# Substitutions in a minibinder against citrate lyase acyl carrier protein

The target is the citrate lyase acyl carrier protein from Bacillota.

Target sequence: MERKERVISKAAKAGSLESNDLMIMIEPSDKLDITLNSVVKEQYGDMILKAVNEVLEDEGVTKANIVIDDKGALDFTIRARMRTAIERSQNEL

Starting binder sequence: SPADEAELRRLRYFLAFARLLLELLPKLPPIPHEQIRSVLAEMRPLVPPAAREPYRKLQAAASQPDIPMETLLAVIEDVEDDLEDIIEERFG

The two are predicted to dock like this:
């Protein structure tokens, strides 16, 4: 199977700002920029970004502007919301 | 084809969630029902027709507030197997 990058084609969001959740906003860009706002950034910011970057790698996303507002999300929630935001950012061909 | 690529991608998206739950739920008593249901609700419009039955099975299990952890994990294992079979049958 040919390697394929996923293109972020439109702005999208996933998640919520409730406790133990996060809001992810994604939009097209010429480069990869991730902004993390988290109530636990000092203690867990690197772990949040690791989860986010692993999903981006798995999905082949190398160009996007991503803003994350985290209210203490569990790891599976971070990963699930990131994938949902990517899926919602896709257009039909 | 682009339609086949999108379907496979979305099947893998659902499969990845099932696998993530199998890895992490045993480490997270009590069961985080609300967070699981919230992710499933958001996921629903993206679930391909081929995976509607596994989706319904997982949604039903996550909606049982007194479901034992062992039972929930067994349902998720069945969902994982179903999704793997669907992917193999359609794209193997």
């Amino acid at each position: 199977m040919e390697r394929k990058e996923r293109v972020i084609s439109k702005a999208a969001k996933a998640g919520s700002l409730e406790s133990n959740d996060l809001m992810i906003m994604i939009e097209p860009s010429d480069k990869l920029d991730i902004t993390l706002n988290s109530v636990v950034k000092e203690q867990y910011g690197d772990m949040i970004l690791k989860a986010v970057n692993e999903v981006l790698e798995d999905e082949g996303v190398t160009k996007a502007n991503i803003v994350i507002d985290d209210k203490g999300a569990l790891d599976f929630t971070i990963r699930a919301r990131m994938r949902t935001a990517i899926e919602r950012s896709q257009n039909e061909l | 084809s682009p339609a086949d690529e999108a379907e496979l991608r979305r099947l893998r998206y659902f499969l990845a969630f099932a696998r993530l739950l199998l890895e992490l739920l045993p480490k997270l008593p009590p069961i985080p029902h609300e967070q699981i249901r919230s992710v499933l609700a958001e996921m629903r419009p993206l679930v391909p027709p081929a995976a509607r039955e596994p989706y319904r099975k997982l949604q039903a299990a996550a909606s049982q507030p007194d479901i034992p952890m062992e039972t929930l994990l067994a349902v998720i294992e069945d969902v994982e197997d179903d999704l793997e079979d669907i992917i193999e049958e359609r794209f193997g």

All structures and binding outcomes here are computed predictions, not laboratory measurements.

## Mutant 1: E42I

The complex formed by the target and the binder bearing E42I is predicted to be far looser than with the starting design, our first baseline. Glu42, in the binder's second helix, forms salt bridges with target Arg81 and Arg88, hydrogen-bonds to the backbone of Gly15, and lies against Ala14 and Thr84. Isoleucine can supply neither the charge nor the hydrogen bond, which probably explains why the mutant has no reliable placement on the target.

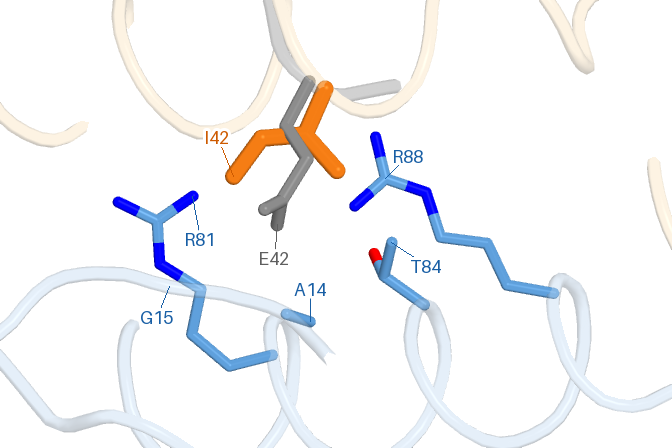
E42I overlaid on the baseline pose, with the old side chain in gray, the new one in orange, and target Ala14, Gly15, Arg81, Thr84 and Arg88 in blue. In every panel, a dashed line is a polar contact in that particular model; the text goes by what most predictions agree on, which may be fewer bonds.

## Mutant 2: F17P

The computed verdict on F17P is a probable impairment, and a large one. Phe17, in the binder's first helix, rests against target Phe76, whereas the proline mutant yields no dependable complex. Proline removes the aromatic ring and also tends to break helices, so either effect could be responsible.

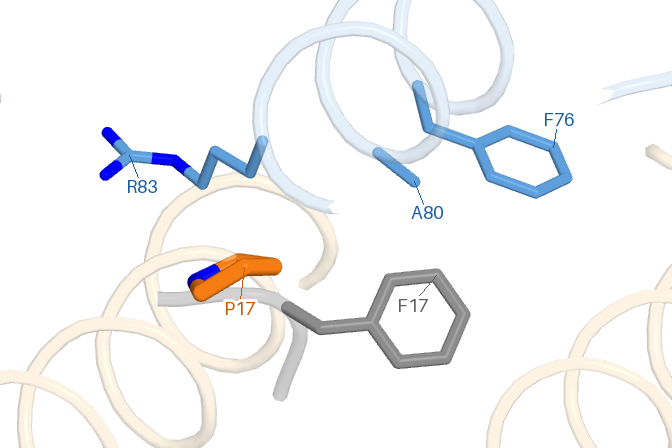
F17P overlaid on the baseline pose, with target Phe76, Ala80 and Arg83.

## Mutant 3: Y13R

Y13R, compared with the baseline, is predicted to reduce affinity for the target. Tyr13, in the binder's first helix, lies against target Arg83 and Thr84 and hydrogen-bonds to the latter. Arginine keeps the Arg83 contact but trades Thr84 for a salt bridge with target Glu87. Elsewhere, binder Glu42 gains a hydrogen bond to Thr84 and loses touch with target Ala14. The new charge pair apparently does not repay the loss of tyrosine's ring and hydroxyl.

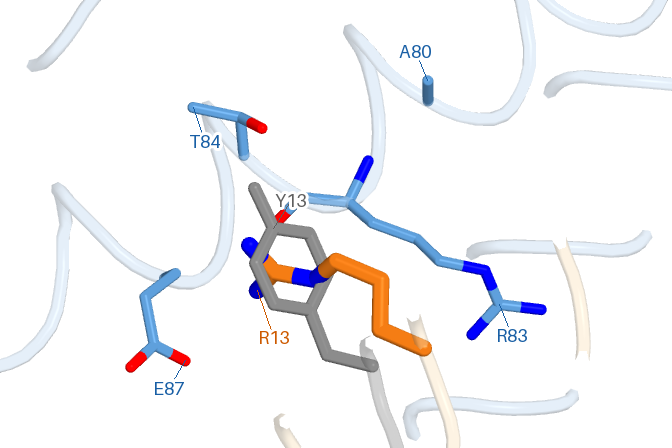
Y13R beside target Ala80, Arg83, Thr84 and Glu87.

## Mutant 4: L20F

With L20F, the modelled binder appears to bind the target less tightly. Leu20, in the binder's first helix, touches target Phe76 and Arg79, while phenylalanine keeps only Arg79. The larger, rigid ring may fit this spot poorly. New contacts from binder Leu28 to target Leu74 and from binder Val39 to target Phe76 do not compensate.

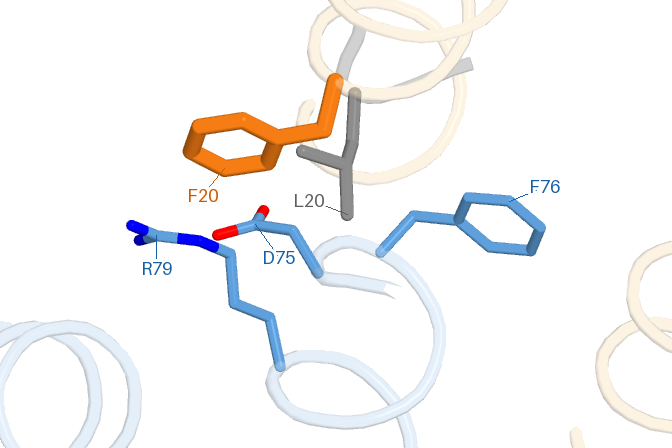
L20F beside target Asp75, Phe76 and Arg79.

## Mutant 5: E42D

The complex bearing E42D is expected to be much looser than the baseline complex. Aspartate retains the negative charge of binder Glu42 but is one methylene shorter, and no trustworthy bound arrangement emerges. We can infer that charge alone is insufficient: the carboxylate probably needs glutamate's reach to sit well among target Gly15, Arg81 and Arg88.

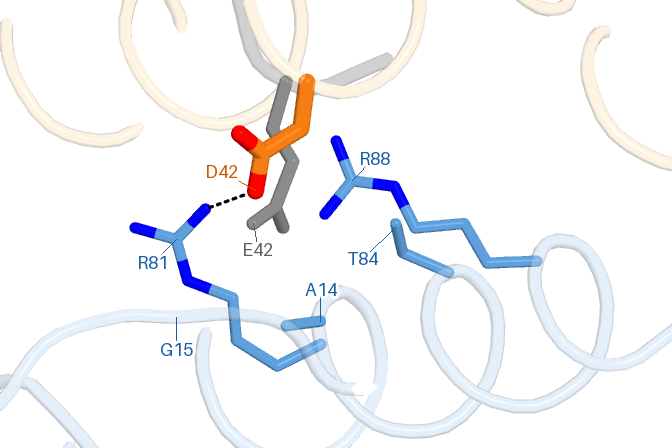
E42D with target Ala14, Gly15, Arg81, Thr84 and Arg88.

## Mutant 6: V39Q

For V39Q, the prediction is a probable impairment. Val39, in the binder's second helix, sits against target Ala80. Glutamine keeps that contact and adds hydrogen bonds to target Arg81 and Thr84. However, binder Pro32 and Ile36 come away from target Phe76, although binder Ile31 now touches it, and binder Leu24 leaves target Asp75. Extra hydrogen bonds may be a poor bargain when they disturb the surrounding packing.

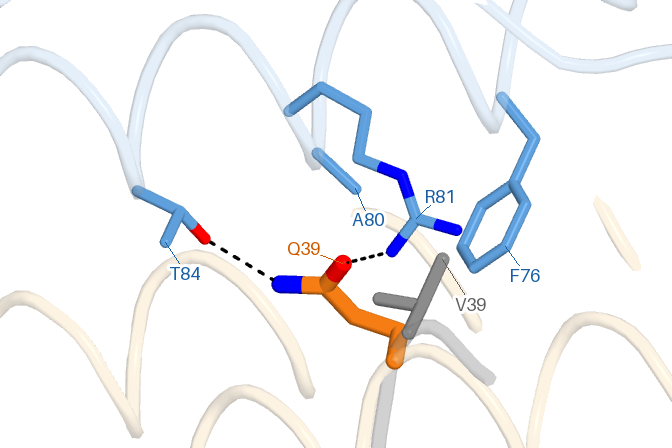
V39Q with target Phe76, Ala80, Arg81 and Thr84.

## Mutant 7: Q35L

Q35L is predicted to enhance affinity relative to the baseline. Gln35, in the binder's second helix, contacts target Phe76, whereas leucine settles against target Asn20, Asp21 and Leu74. A nonpolar side chain plausibly suits the neighborhood of Leu74 and costs less to withdraw from water than an amide does. The Q35L mutant becomes the baseline.

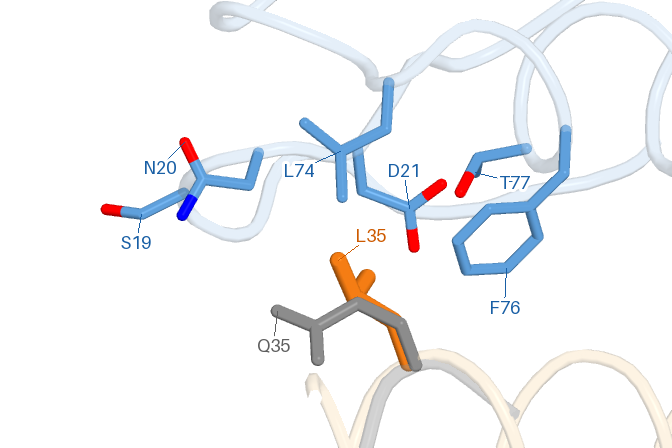
Q35L with target Ser19, Asn20, Asp21, Leu74, Phe76 and Thr77.

## Mutant 8: Y13I

With Y13I, the binder is expected to hold the target less tightly. In this baseline, binder Tyr13 lies against target Ala80, Arg83 and Thr84, hydrogen-bonding to Thr84 and the Ala80 backbone. Isoleucine touches Arg83 and Glu87 but has no hydroxyl to offer. As with arginine, the side chain no longer engages Thr84, which suggests that hydrophobic bulk alone cannot do tyrosine's job.

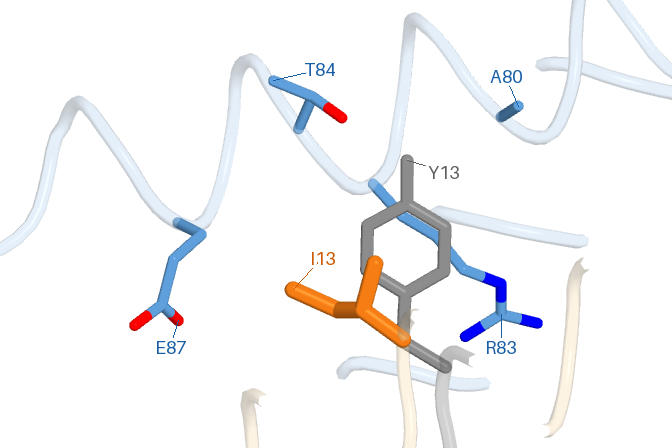
Y13I beside target Ala80, Arg83, Thr84 and Glu87.

## Mutant 9: S38Q

The target and the binder bearing S38Q are predicted to form a far looser complex than the baseline does. Ser38, in the binder's second helix, hydrogen-bonds to target Arg81. Glutamine can also form hydrogen bonds, yet this mutant cannot be placed with confidence. Its longer side chain may put the polar group beyond the useful position.

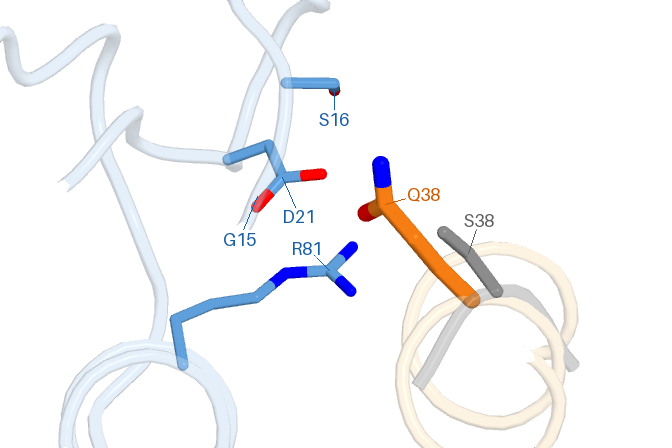
S38Q overlaid on the baseline pose, with target Gly15, Ser16, Asp21 and Arg81.

## Mutant 10: S38A

S38A comes out of the computation as a probable severe impairment. Alanine lacks the hydroxyl that links binder Ser38 to target Arg81, and the binding geometry again becomes uncertain. Crowding can hardly explain a loss from a smaller residue, so the hydrogen bond itself probably matters.

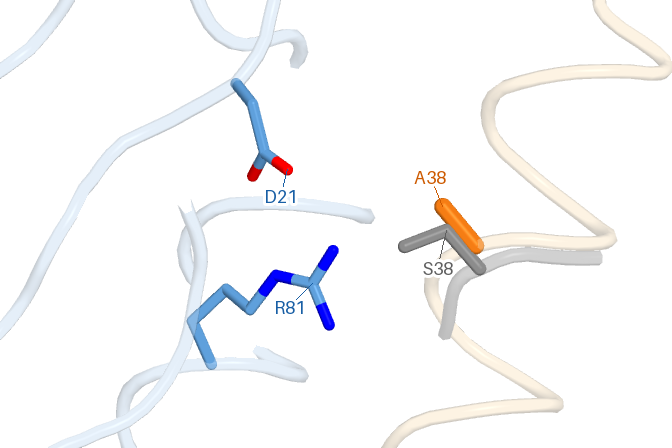
S38A beside target Asp21 and Arg81.

## Mutant 11: S38Y

S38Y, compared with the baseline, is predicted to reduce affinity sharply. Tyrosine has a hydroxyl, as binder Ser38 does, but carries it at the far end of a large ring. No convincing complex results, suggesting that a hydroxyl serves target Arg81 best when held close to the binder's backbone.

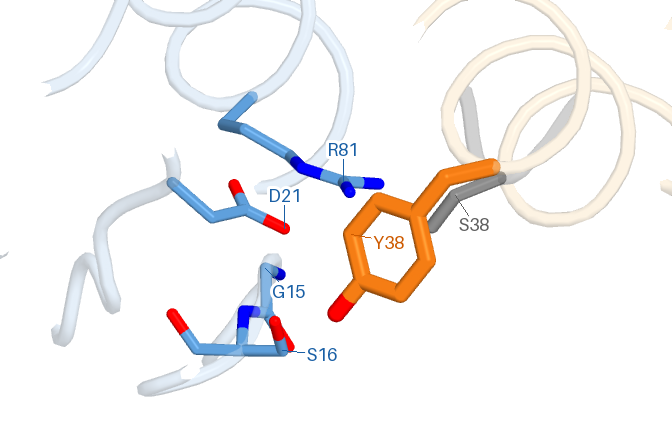
S38Y overlaid on the baseline pose, with target Gly15, Ser16, Asp21 and Arg81.

## Mutant 12: Y13R on the Q35L background

With Y13R added to the current baseline, the binder is predicted to bind far less tightly. The substitution removes the tyrosine that hydrogen-bonds to target Ala80 and Thr84, and this time there is no credible pose in which to examine arginine's contacts. The direction matches mutant 3, but the penalty is larger, so the cost of a substitution can depend on its background.

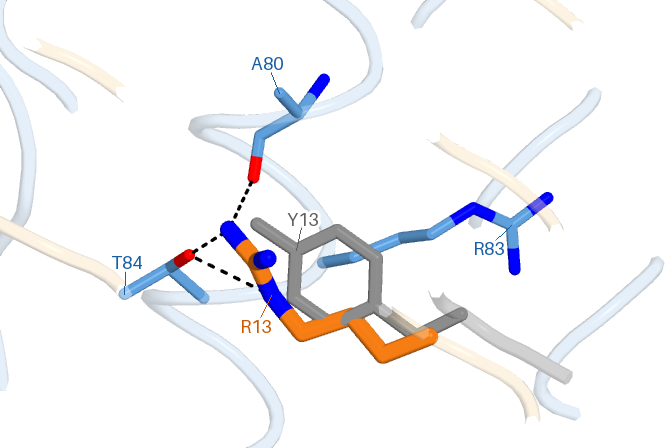
Y13R beside target Ala80, Arg83 and Thr84.

## Mutant 13: L46D

The modelled complex bearing L46D is likely much looser than the baseline's. Leu46, in the binder's second helix, leans on target Glu87, and with aspartate the binder finds no well-defined position. A reasonable inference is that the substitution both removes nonpolar packing and sets a negative charge beside another.

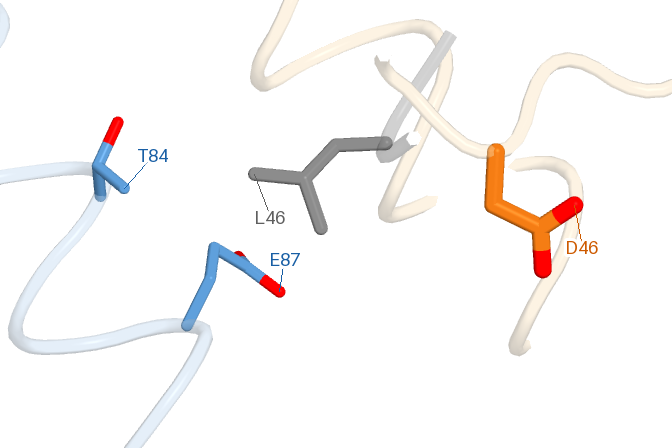
L46D overlaid on the baseline pose, with target Thr84 and Glu87.

## Mutant 14: E42Q

The prediction for E42Q is a probable major impairment. Glutamine has nearly the shape of binder Glu42 and can still hydrogen-bond, but it cannot form salt bridges with target Arg81 and Arg88. The mutant lacks a reliable binding mode. Where mutant 5 points to length, this one points to charge.

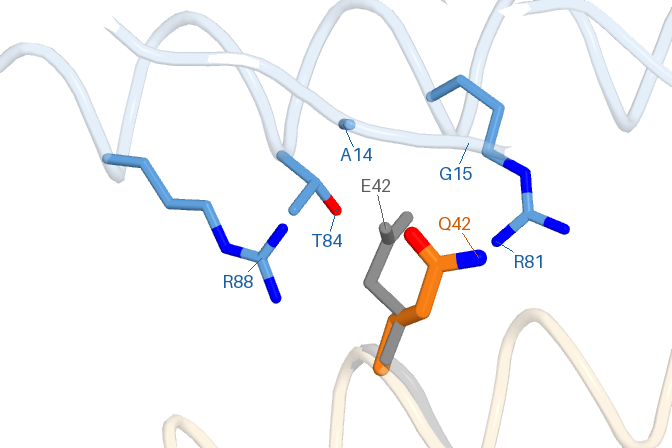
E42Q overlaid on the baseline pose, with target Ala14, Gly15, Arg81, Thr84 and Arg88.

## Mutant 15: E42D on the Q35L background

E42D is predicted to reduce affinity greatly against this baseline too. Here the contacts can be inspected: binder Asp42 keeps the salt bridges with target Arg81 and Arg88 and still touches Thr84. It loses the hydrogen bond to the Gly15 backbone and the packing against Ala14 and the arginines. Binder Glu5 also loses a salt bridge with target Lys4, and binder Pro32 leaves target Leu74. Pairing the charges at position 42 seems to be only part of glutamate's role.

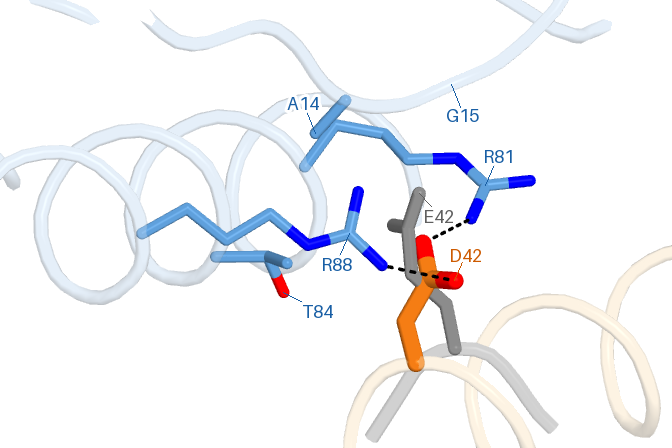
E42D beside target Ala14, Gly15, Arg81, Thr84 and Arg88.

## Mutant 16: R9M

With R9M, the modelled binder appears to bind much less tightly. Arg9, in the binder's first helix, lies against target Arg6 despite their like charges, and forms a salt bridge with target Glu87. Methionine only grazes target Lys4, Arg6 and Glu87. Binder Tyr13 also loses its hold on target Ala80, and binder Leu46 parts from Glu87. The salt bridge and neighboring contacts probably outweigh any relief from repulsion.

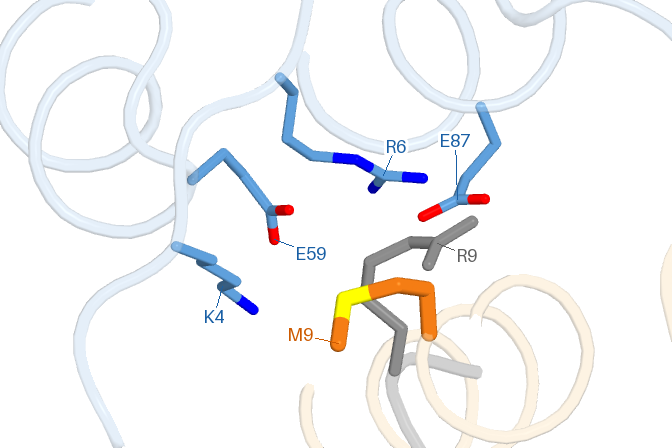
R9M with target Lys4, Arg6, Glu59 and Glu87.

## Mutant 17: L20N

The complex formed with the L20N binder is predicted to be far tighter than with the baseline. Binder Leu20 touches target Phe76 and Arg79, while asparagine keeps only Phe76, and binder Leu24 loses contact with target Asp75. These losses do not explain the gain. A small polar residue may suit the charged surroundings of Asp75 and Arg79 better than leucine or phenylalanine does, but that is conjecture. The baseline now carries Q35L and L20N.

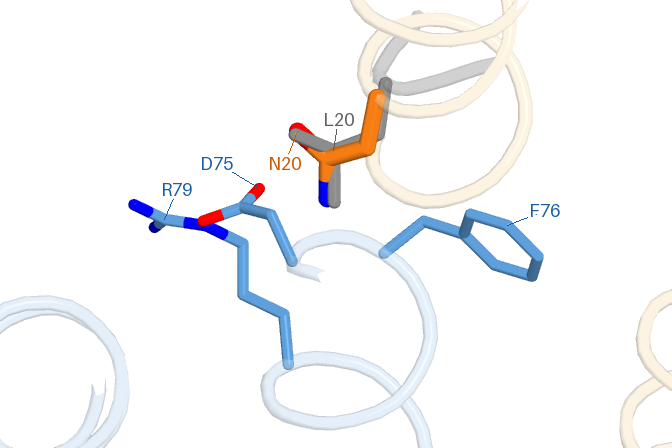
L20N beside target Asp75, Phe76 and Arg79.

## Mutant 18: L35Q

L35Q, which restores the starting residue, is computed to be a probable wash. In this baseline, binder Leu35 contacts target Asn20, Asp21, Leu74, Phe76 and Thr77. Glutamine retains Asn20, Leu74 and Phe76, while binder Val39 picks up target Thr77 and binder Leu24 regains target Asp75. These shifts may offset one another, and leucine's earlier advantage is not evident alongside L20N. The baseline keeps Leu35.

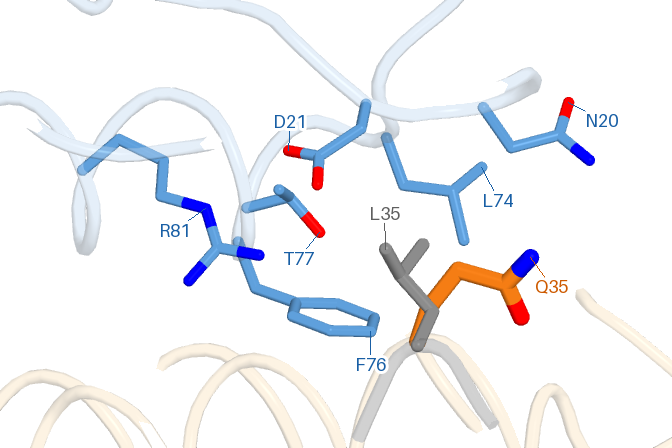
L35Q with target Asn20, Asp21, Leu74, Phe76, Thr77 and Arg81.

## Mutant 19: S38W

S38W, compared with the baseline, is predicted to reduce affinity steeply. Tryptophan reaches target Glu18 and Asp21 but gives up serine's hydrogen bond to target Arg81, and binder Leu35 loses its own contact with Asp21. As with the other substitutions at this position, the likely cost is the loss of a small, well-placed hydroxyl.

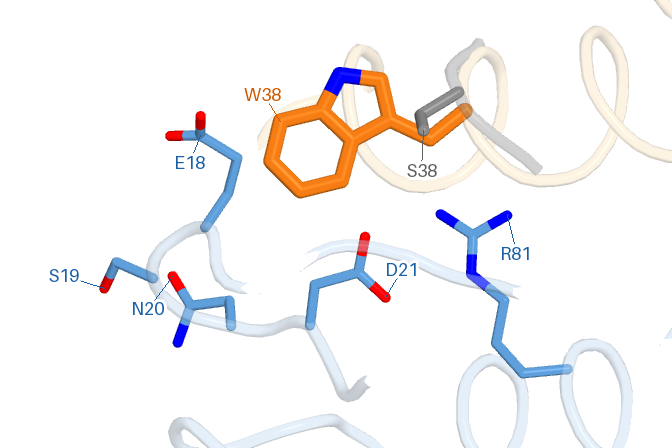
S38W with target Glu18, Ser19, Asn20, Asp21 and Arg81.

## The design with L20N and Q35L

The best-ranked design in the series carries L20N and Q35L. It is predicted to bind far better than the starting design, and its interface is modelled with confidence.

Final binder sequence: SPADEAELRRLRYFLAFARNLLELLPKLPPIPHELIRSVLAEMRPLVPPAAREPYRKLQAAASQPDIPMETLLAVIEDVEDDLEDIIEERFG

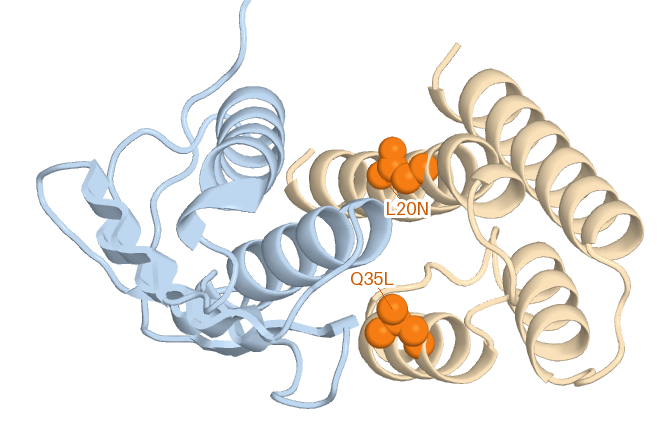
The whole final complex, with the target in pale blue, the binder in pale orange, and the side chains changed by L20N and Q35L as orange spheres.

## What this target wants from a binder

The predictions favor precise polar partners for target Arg81 and Arg88. Binder position 42 calls for glutamate, which pairs with these arginines while reaching the Gly15 backbone, and position 38 calls for serine, which hydrogen-bonds to Arg81. Every replacement tried at either position carries a large predicted penalty, including the conservative ones.

Along the same target helix, the predictions favor tyrosine at binder position 13, engaging target Ala80, Arg83 and Thr84, and a compact valine at position 39 against Ala80. Target Glu87 is met by salt bridges from binder Arg9 and Arg10, the latter untested by substitution, and by packing from binder Leu46.

Around target Leu74 and Phe76, the favored surface is mostly nonpolar, formed by binder Phe17, Leu21, Leu24, Pro32, Leu35 and Ile36, though only positions 17 and 35 among these are varied. Binder position 20 does better with asparagine than with leucine or phenylalanine. Once that asparagine is present, leucine and glutamine rank about equally at position 35.

The predictions argue against proline at binder position 17, aspartate beside target Glu87, and replacing binder Arg9 merely because a like charge sits nearby. They also discourage adding a salt bridge or hydrogen bond at the expense of existing contacts, as Y13R and V39Q do.